The target is a SnoaL-like domain-containing protein from Pseudomonadota.

Target sequence: MPDTETSTAAEPDYDRLLRANLDRVFNERDAGKRAAALDELFVDEPVMYEPNDVVRGRAAIADVAGKLLEQFGPTFRFSPAGVAVGHHGLGTLRWEAGPDGGPVAVTGTDVAEMVGGRIARLWVLLNPPST

Starting nanobody, numbered sequentially along the chain: QLQLVESGGGLVQAGGSLRLSCTASGSTVMAGWFRQGPGKEREFVAVILILWGVIYYVDSVKGRFTISRDNAKNTLYLQMNSLKSEDTAVYYCAAISSDETFKTYWGKGTRVTVSS

Predicted structure:
């Protein structure tokens, strides 16, 4: 019988990781705390795919997150819309975003490739607005 | 308070073209066009998620209508080509301001009539 399974049986905790990315990176307004969260949650050389841009590296992703929060204003935040699901290193989490306690302004889905329990690639998929 | 002013509506023959404009008094994070035809509910036509540069269209206008922006003029455009009688409606500009409560603001509308 071939040995091995070089794959581990353990999947990453997709829900914990993807929620932590929303809360500790994309909702985090303190640049130092955001950078520390990226060091913990992302691989050394991650890539984030936005609809019209490719963002390479932890520092560049941190900068994009900070600029989004500045442009959307001080109460804007992202919130999970359900539980993340995933398997074989690919995880997804739907989210909503808008002013805290206010209406939902935008919704989307984060799709992430995990390597070694960290986010290696992150696709940010935006939904059309509701009518 | 964001102010939106539409222009460019009118009467056009089927198969013709019109370009609608909407000038905003301030910065926006989302902007788009909606329309309300006779006896119908208001429906989504096209929208830009400005900070991401993402554009969506309702299926019935894909390939015929193009939404665009001139950032310097803070103006949103809807180029409407190959117009059909079913495109007859009052067209409304709508936007979400970047500097307030994320409330949706609406223009007063501009009428488009497509004659056969």
């Amino acid at each position: 019988m071939p040995d091995t399974e070089t794959s581990t049986a353990a999947e990453p905790d997709y829900d914990r990781l993807l929620r932590a990315n929303l809360d500790r990176v994309f909702n985090e307004r303190d640049a130092g705390k955001r950078a520390a969260a990226l060091d913990e949650l992302f691989v050394d050389e991650p890539v984030m795919y936005e609809p019209n841009d490719v963002v390479r590296g932890r520092a560049a992703i941190a900068d994009v997150a900070g600029k989004l929060l500045e442009q959307f204003g001080p109460t804007f935040r992202f919130s999970p819309a359900g539980v993340a699901v995933g398997h074989h290193g690919l995880g997804t989490l739907r989210w909503e975003a808008g002013p805290d306690g206010g209406p939902v302004a935008v919704t989307g889905t984060d799709v992430a490739e995990m390597v070694g329990g960290r986010i290696a690639r992150l696709w940010v998929l935006l939904n059309p607005p509701s009518t | 308070q964001l102010q939106l002013v539409e222009s460019g509506g009118g009467l056009v023959q089927a198969g013709g073209s019109l370009r609608l404009s909407c000038t905003a008094s301030g910065s926006t994070v989302m902007a788009g066009w909606f329309r309300q035809g006779p006896g119908k509910e208001r429906e989504f036509v096209a929208v830009i998620l400005i900070l991401w540069g993402v554009i969506y269209y309702v299926d019935s206008v894909k390939g015929r209508f193009t939404i665009s922006r001139d950032n310097a003029k803070n103006t949103l455009y809807l180029q409407m080509n190959s117009l059909k009688s079913e495109d007859t409606a009052v067209y409304y500009c709508a936007a979400i301001s970047s500097d307030e409560t994320f409330k949706t603001y609406w223009g007063k509308g501009t009428r488009v009539t497509v004659s056969s």

All structures and binding effects here are computed, and only experiments could confirm them.

## Variant 1: L49N

Can a polar amide replace the leucine at the start of the binder's CDR2?

L49N is predicted to be deleterious. The leucine rests against target L126, on a strand, while the asparagine variant cannot be placed with confidence. Asparagine is similar in size, so its polarity is the likely mismatch with this hydrophobic partner.

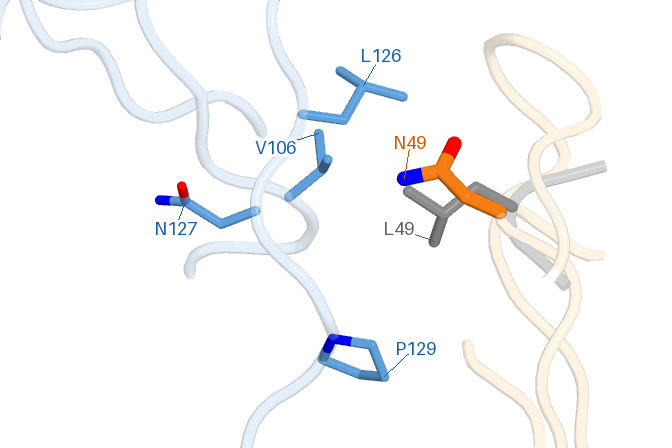
L49N near target V106, L126, N127 and P129, with the old side chain in gray, the new one in orange and target residues in blue. In every panel, a dashed line is a polar contact in that particular model; the discussion ignores those that don't recur across predictions.

## Variant 2: V29K+Y56R

What happens when positive charges enter CDR1 and the strand just after CDR2?

V29K+Y56R is predicted to bind more weakly. In the parent sequence, binder V29 touches F72 on a target helix, while Y56 hydrogen-bonds to the backbone of target L126 and lies along N127, P128 and P129. The variant has no reliable pose. Charge may suit these largely nonpolar patches poorly, though neither substitution is tested alone.

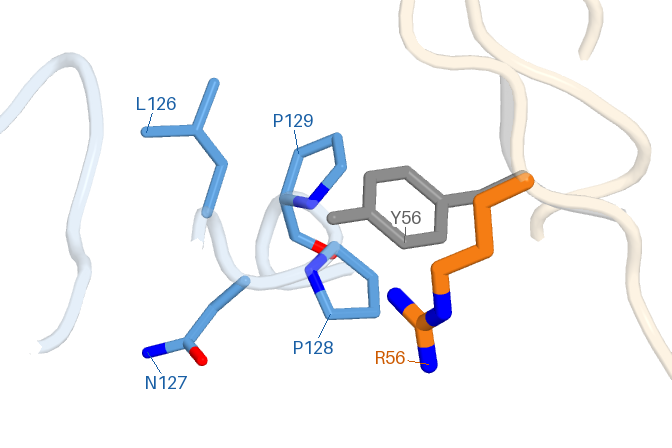
Y56R, laid onto the parent's pose, near target L126, N127, P128 and P129.

## Variant 3: W52L+Y56M

Can aliphatic side chains stand in for two aromatic ones in and beside CDR2?

W52L+Y56M is inferior by the score. Binder W52 contacts target L68, F72, V106 and L126, spanning helix and strands, and its backbone hydrogen-bonds to target N52. No dependable binding geometry emerges for the variant. Both replacements are hydrophobic, which suggests that ring size or shape matters at one or both positions.

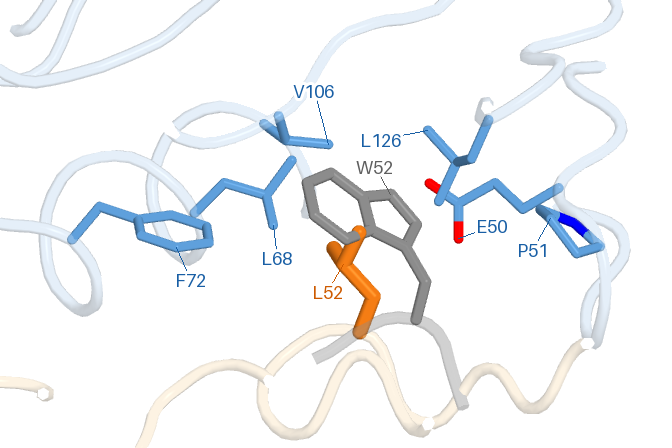
W52L among target E50, P51, L68, F72, V106 and L126.

## Variant 4: G53R+Y56F

How does the binder fare with an arginine in CDR2 and no hydroxyl at position 56?

G53R+Y56F is predicted to bind more tightly and becomes the parent sequence. R53 keeps the glycine's backbone hydrogen bond to target N52, adds a hydrogen bond to that residue's backbone and forms a salt bridge with target D53. F56 trades the tyrosine's hydrogen bond for packing against target L126 and still lies along N127, P128 and P129. The charge pairing, the more hydrophobic ring or both could supply the gain.

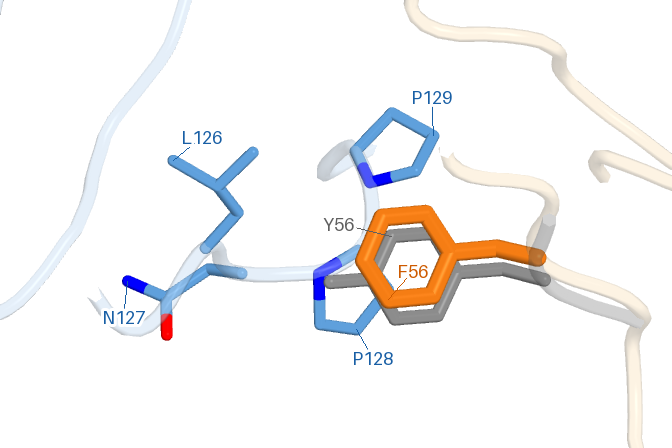
Y56F beside target L126, N127, P128 and P129.

## Variant 5: V54K+F56Y

What if the tyrosine returns, together with a lysine in CDR2?

V54K+F56Y is predicted to destabilize the complex. Binder V54 touches target P51 and L126, whereas K54 retains only P51. Y56 hydrogen-bonds to the backbone of target L126 and N127 but gives up packing against L126, and binder W52 picks up target P51. The new hydrogen bonds apparently do not repay the lost nonpolar contact with L126.

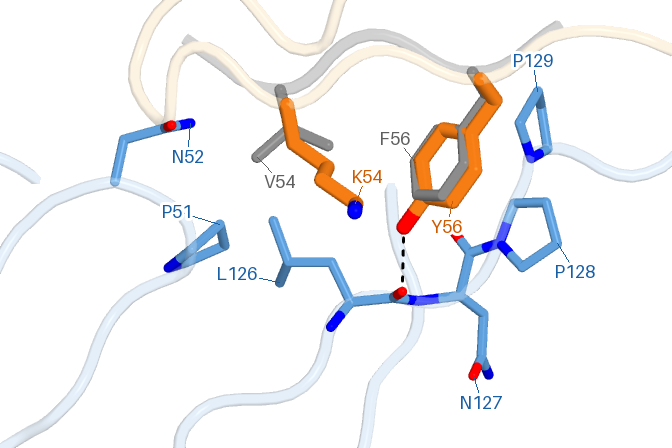
V54K+F56Y near target P51, N52 and the stretch from L126 to P129.

## Variant 6: F56N

Can a small polar residue take the place of the binder's F56?

F56N is predicted to be strongly deleterious. The phenyl ring covers target L126 through P129, where a strand runs into a loop, and with asparagine the binder's placement becomes uncertain. A short amide probably offers too little nonpolar surface for the leucine and prolines there.

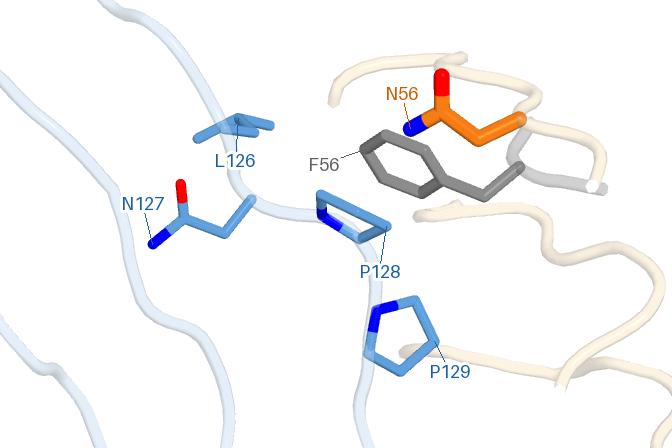
F56N beside target L126, N127, P128 and P129.

## Variant 7: V29M+W52M

How do flexible methionines perform at two binder positions facing the target helix?

V29M+W52M is far inferior by the score. In the parent sequence both residues meet target F72, and W52 also reaches L68, V106 and L126. The variant yields no trustworthy pose. Losing the broad, rigid indole is a plausible cause, but its effect cannot be separated from that of V29M.

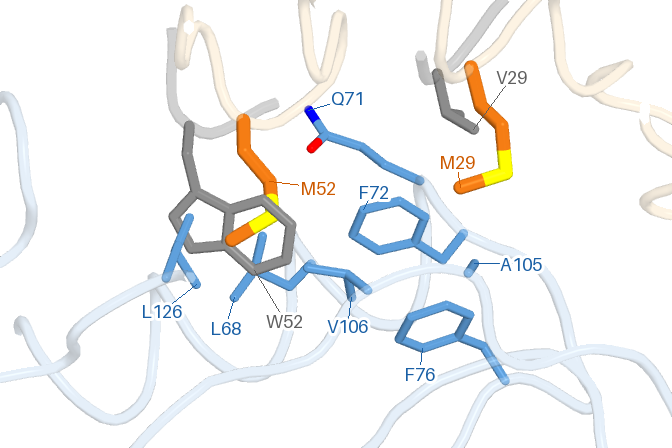
V29M+W52M near target L68, Q71, F72, V106 and L126.

## Variant 8: F56V

Is a compact hydrophobic side chain enough at binder position 56?

F56V is predicted to bind much more weakly, and the complex cannot be modelled confidently. Valine is nonpolar, but it is short and branches close to the backbone. It probably cannot span target L126 through P129 as the flat phenyl ring does.

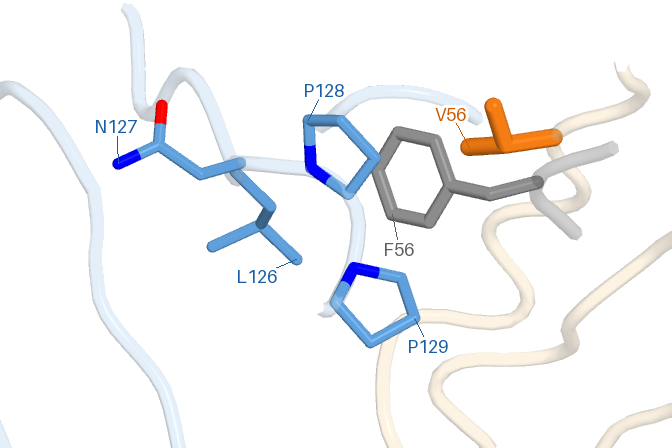
F56V beside target L126, N127, P128 and P129.

## Variant 9: V29L

What does one more carbon do at position 29 in CDR1?

V29L is predicted to be beneficial and joins G53R+Y56F in the parent sequence. Valine and leucine both contact target F72, so the contacts alone do not explain the gain. The longer leucine may fit more snugly against the aromatic ring.

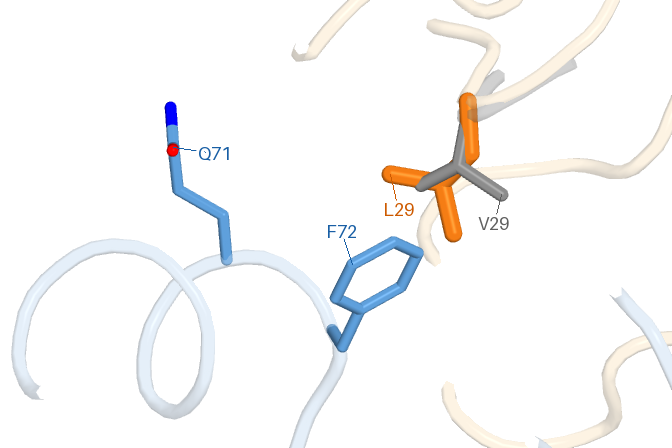
V29L next to target Q71 and F72.

## Variant 10: V54F+F56M

What follows when binder position 54 gains a ring and position 56 gives one up?

V54F+F56M is inferior by the score. F54 keeps the valine's partners, target P51 and L126, and M56 keeps the phenylalanine's, now L126, N127 and P128. However, binder W52 loses its backbone hydrogen bond to target N52, which may reflect a shift in how CDR2 sits.

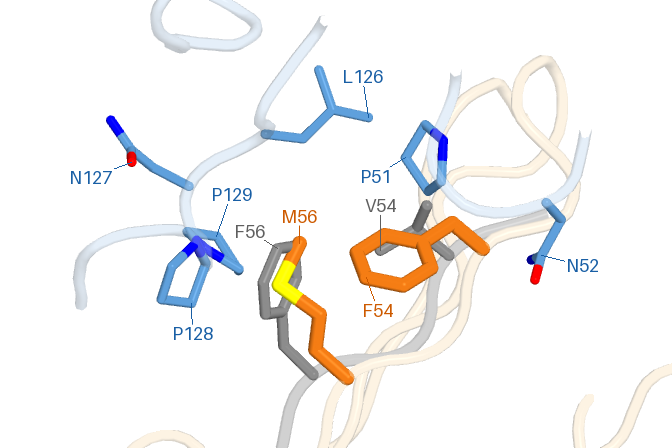
V54F+F56M near target P51, N52 and the stretch from L126 to P129.

## Variant 11: F56M

How does methionine at position 56 behave on its own?

F56M is predicted to destabilize the complex greatly. Methionine still touches target L126, N127 and P128, and binder F34 gains target P129, so the contacts leave the loss unexplained. A flexible chain may match this surface less closely than a rigid ring. The milder outcome of V54F+F56M suggests that F54 partly compensates when methionine is present.

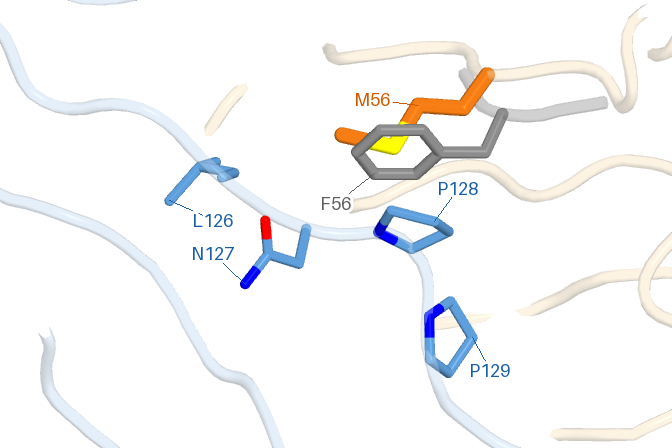
F56M beside target L126, N127, P128 and P129.

## Variant 12: W52T+T101L

What comes of pairing a threonine in CDR2 with a leucine in CDR3?

W52T+T101L is predicted to bind far more weakly, with no reliable pose. Binder T101 has no lasting target contact in the parent sequence, whereas W52 sits among target L68, F72, V106 and L126. That makes W52T the likelier cause, although this pair does not isolate it.

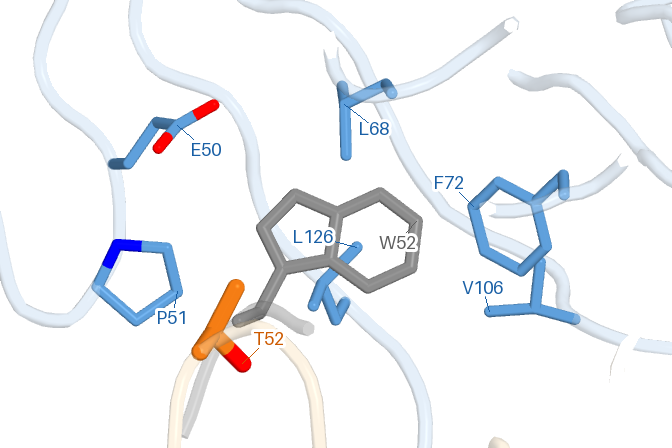
W52T, laid onto the parent's pose, near target L68, F72, V106 and L126.

## Variant 13: W52Y

Can another aromatic residue do the job of the binder's W52?

W52Y is predicted to be deleterious. Tyrosine preserves the backbone hydrogen bond to target N52 and the contacts with L68, F72 and L126, but it loses V106 and meets E50 instead. Its smaller ring and polar tip seem to fill this hydrophobic site less completely.

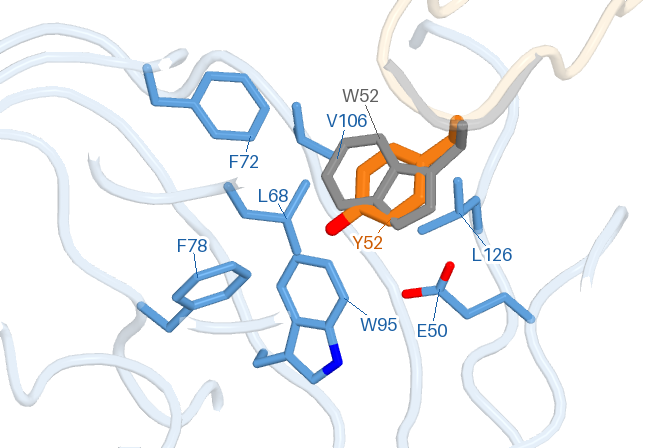
W52Y among target E50, L68, F72, V106 and L126.

## Variant 14: W52T

What does threonine do at position 52 with CDR3 left unchanged?

W52T is far inferior by the score, and the binder has no well-defined placement. Threonine is probably too short and polar to bridge the target's helical L68 and F72 and its strand residues V106 and L126. The smaller penalty for tyrosine supports a preference for a large aromatic surface.

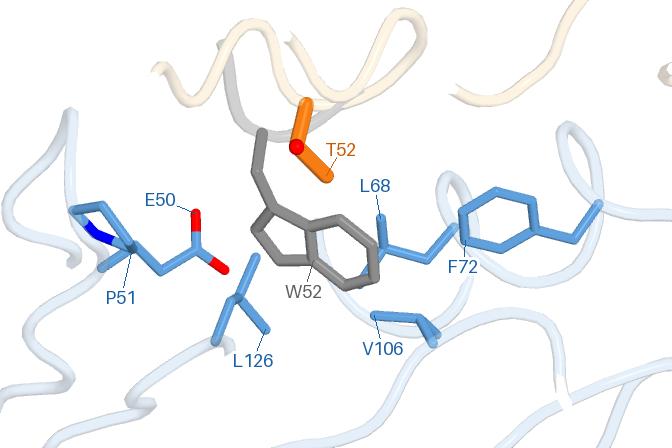
W52T among target E50, P51, L68, F72, V106 and L126.

## Variant 15: I96Y

What happens when tyrosine replaces the isoleucine near the start of CDR3?

I96Y is predicted to stabilize the complex and is carried into the parent sequence. I96 makes no persistent target contact, but Y96 lies against target F72, P99 and A105 and hydrogen-bonds to the F72 backbone. Its longer reach and hydroxyl plausibly account for the gain.

Nearby contacts also shift. Binder F102 leaves target F76, P99 and A105 and picks up G73, while binder L29 gains target Q71 and binder M30 gains target F72.

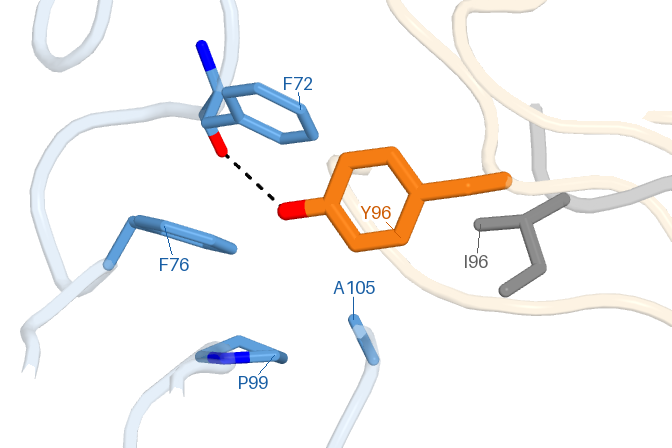
I96Y near target F72, F76, P99 and A105.

## Variant 16: M30A+W52T

With Y96 in place, how does the binder respond to smaller residues in CDR1 and CDR2?

M30A+W52T is predicted to be highly deleterious. In the parent sequence, M30 touches target F72 and A105, and W52 touches target L68, F72 and L126. The variant's pose is uncertain. Because W52T alone carries a large penalty in the previous parent, this result says little about M30A.

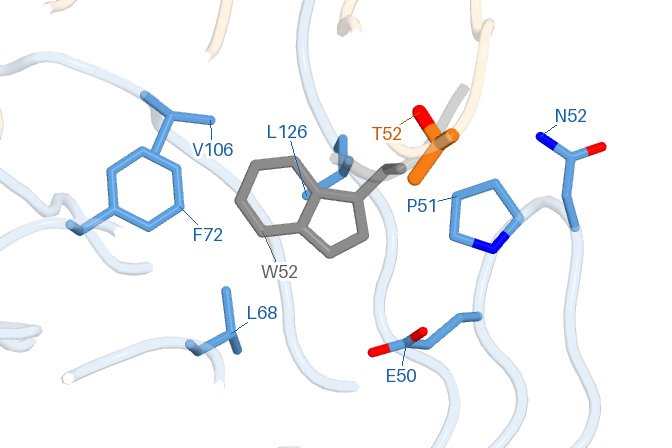
W52T, laid onto the parent's pose, near target N52, L68, F72, V106 and L126.

## Variant 17: F56Y

What is the effect of restoring only the hydroxyl at binder position 56?

F56Y is predicted to bind much more weakly. Tyrosine keeps target N127 and P128 but exchanges packing against L126 for a hydrogen bond to its backbone. Elsewhere, binder Y96 loses its hydrogen bond to target F72, binder M30 loses target F72 and binder F44 loses target P128, although binder F102 gains target P99. Accommodating the hydroxyl may shift the binder at the expense of other contacts.

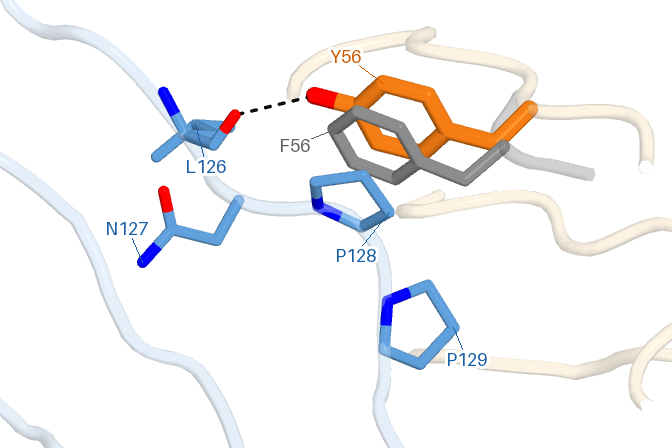
F56Y beside target L126, N127, P128 and P129.

## Variant 18: F56Y+F102I

Does the picture change if that tyrosine comes with an isoleucine in CDR3?

F56Y+F102I is far inferior by the score and gives no dependable pose. In the parent sequence, F56 covers target L126, N127 and P128, while F102 lies against target F72, G73 and P74, where the helix turns into a loop. Isoleucine may cover that turn less well, but F56Y alone is enough for a large loss.

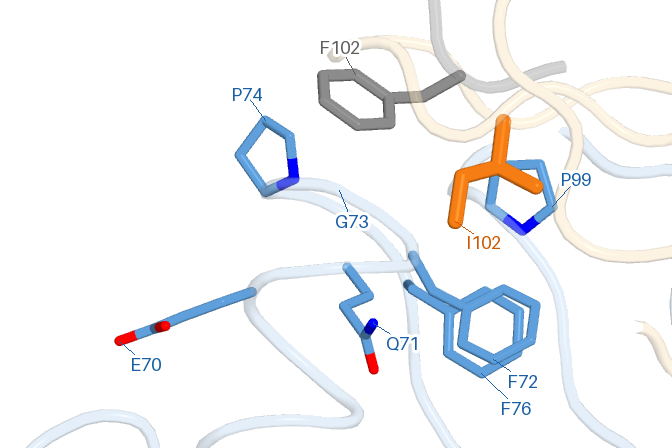
F102I, laid onto the parent's pose, near target F72, G73, P74, F76 and P99.

## What the target wants from a binder

The best design is variant 15, which carries V29L+G53R+Y56F+I96Y. It is far superior to the starting nanobody by the score, and its interface is predicted with confidence.

Final sequence: QLQLVESGGGLVQAGGSLRLSCTASGSTLMAGWFRQGPGKEREFVAVILILWRVIFYVDSVKGRFTISRDNAKNTLYLQMNSLKSEDTAVYYCAAYSSDETFKTYWGKGTRVTVSS

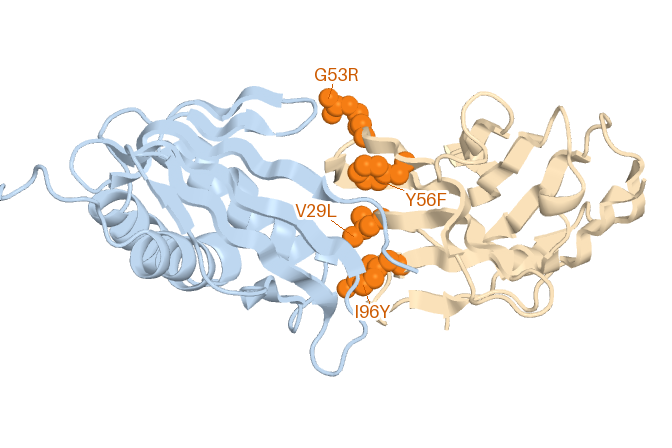
The final complex, with the target in pale blue, the binder in pale orange and the side chains that differ from the start as orange spheres.

The predictions favor broad hydrophobic coverage of target F72 and L126. Tryptophan at binder position 52 reaches both, and phenylalanine at 56 lies along target L126, N127 and P128. Around target F72, leucine is preferred to valine at binder position 29, and tyrosine to isoleucine at 96. Binder M30, L51 and F102 complete that patch, while binder L49 adds nonpolar contact with target L126. Arginine at binder position 53 complements target N52 and D53, though its benefit is never separated from that of Y56F.

The predictions disfavor smaller side chains at binder position 52, asparagine at 49 and every tested alternative to phenylalanine at 56, including tyrosine despite its hydrogen bond. Lysine at 29 or 54 also looks unpromising, although each appears only alongside another substitution. Polar groups seem to serve best where they add an interaction and leave the hydrophobic packing intact.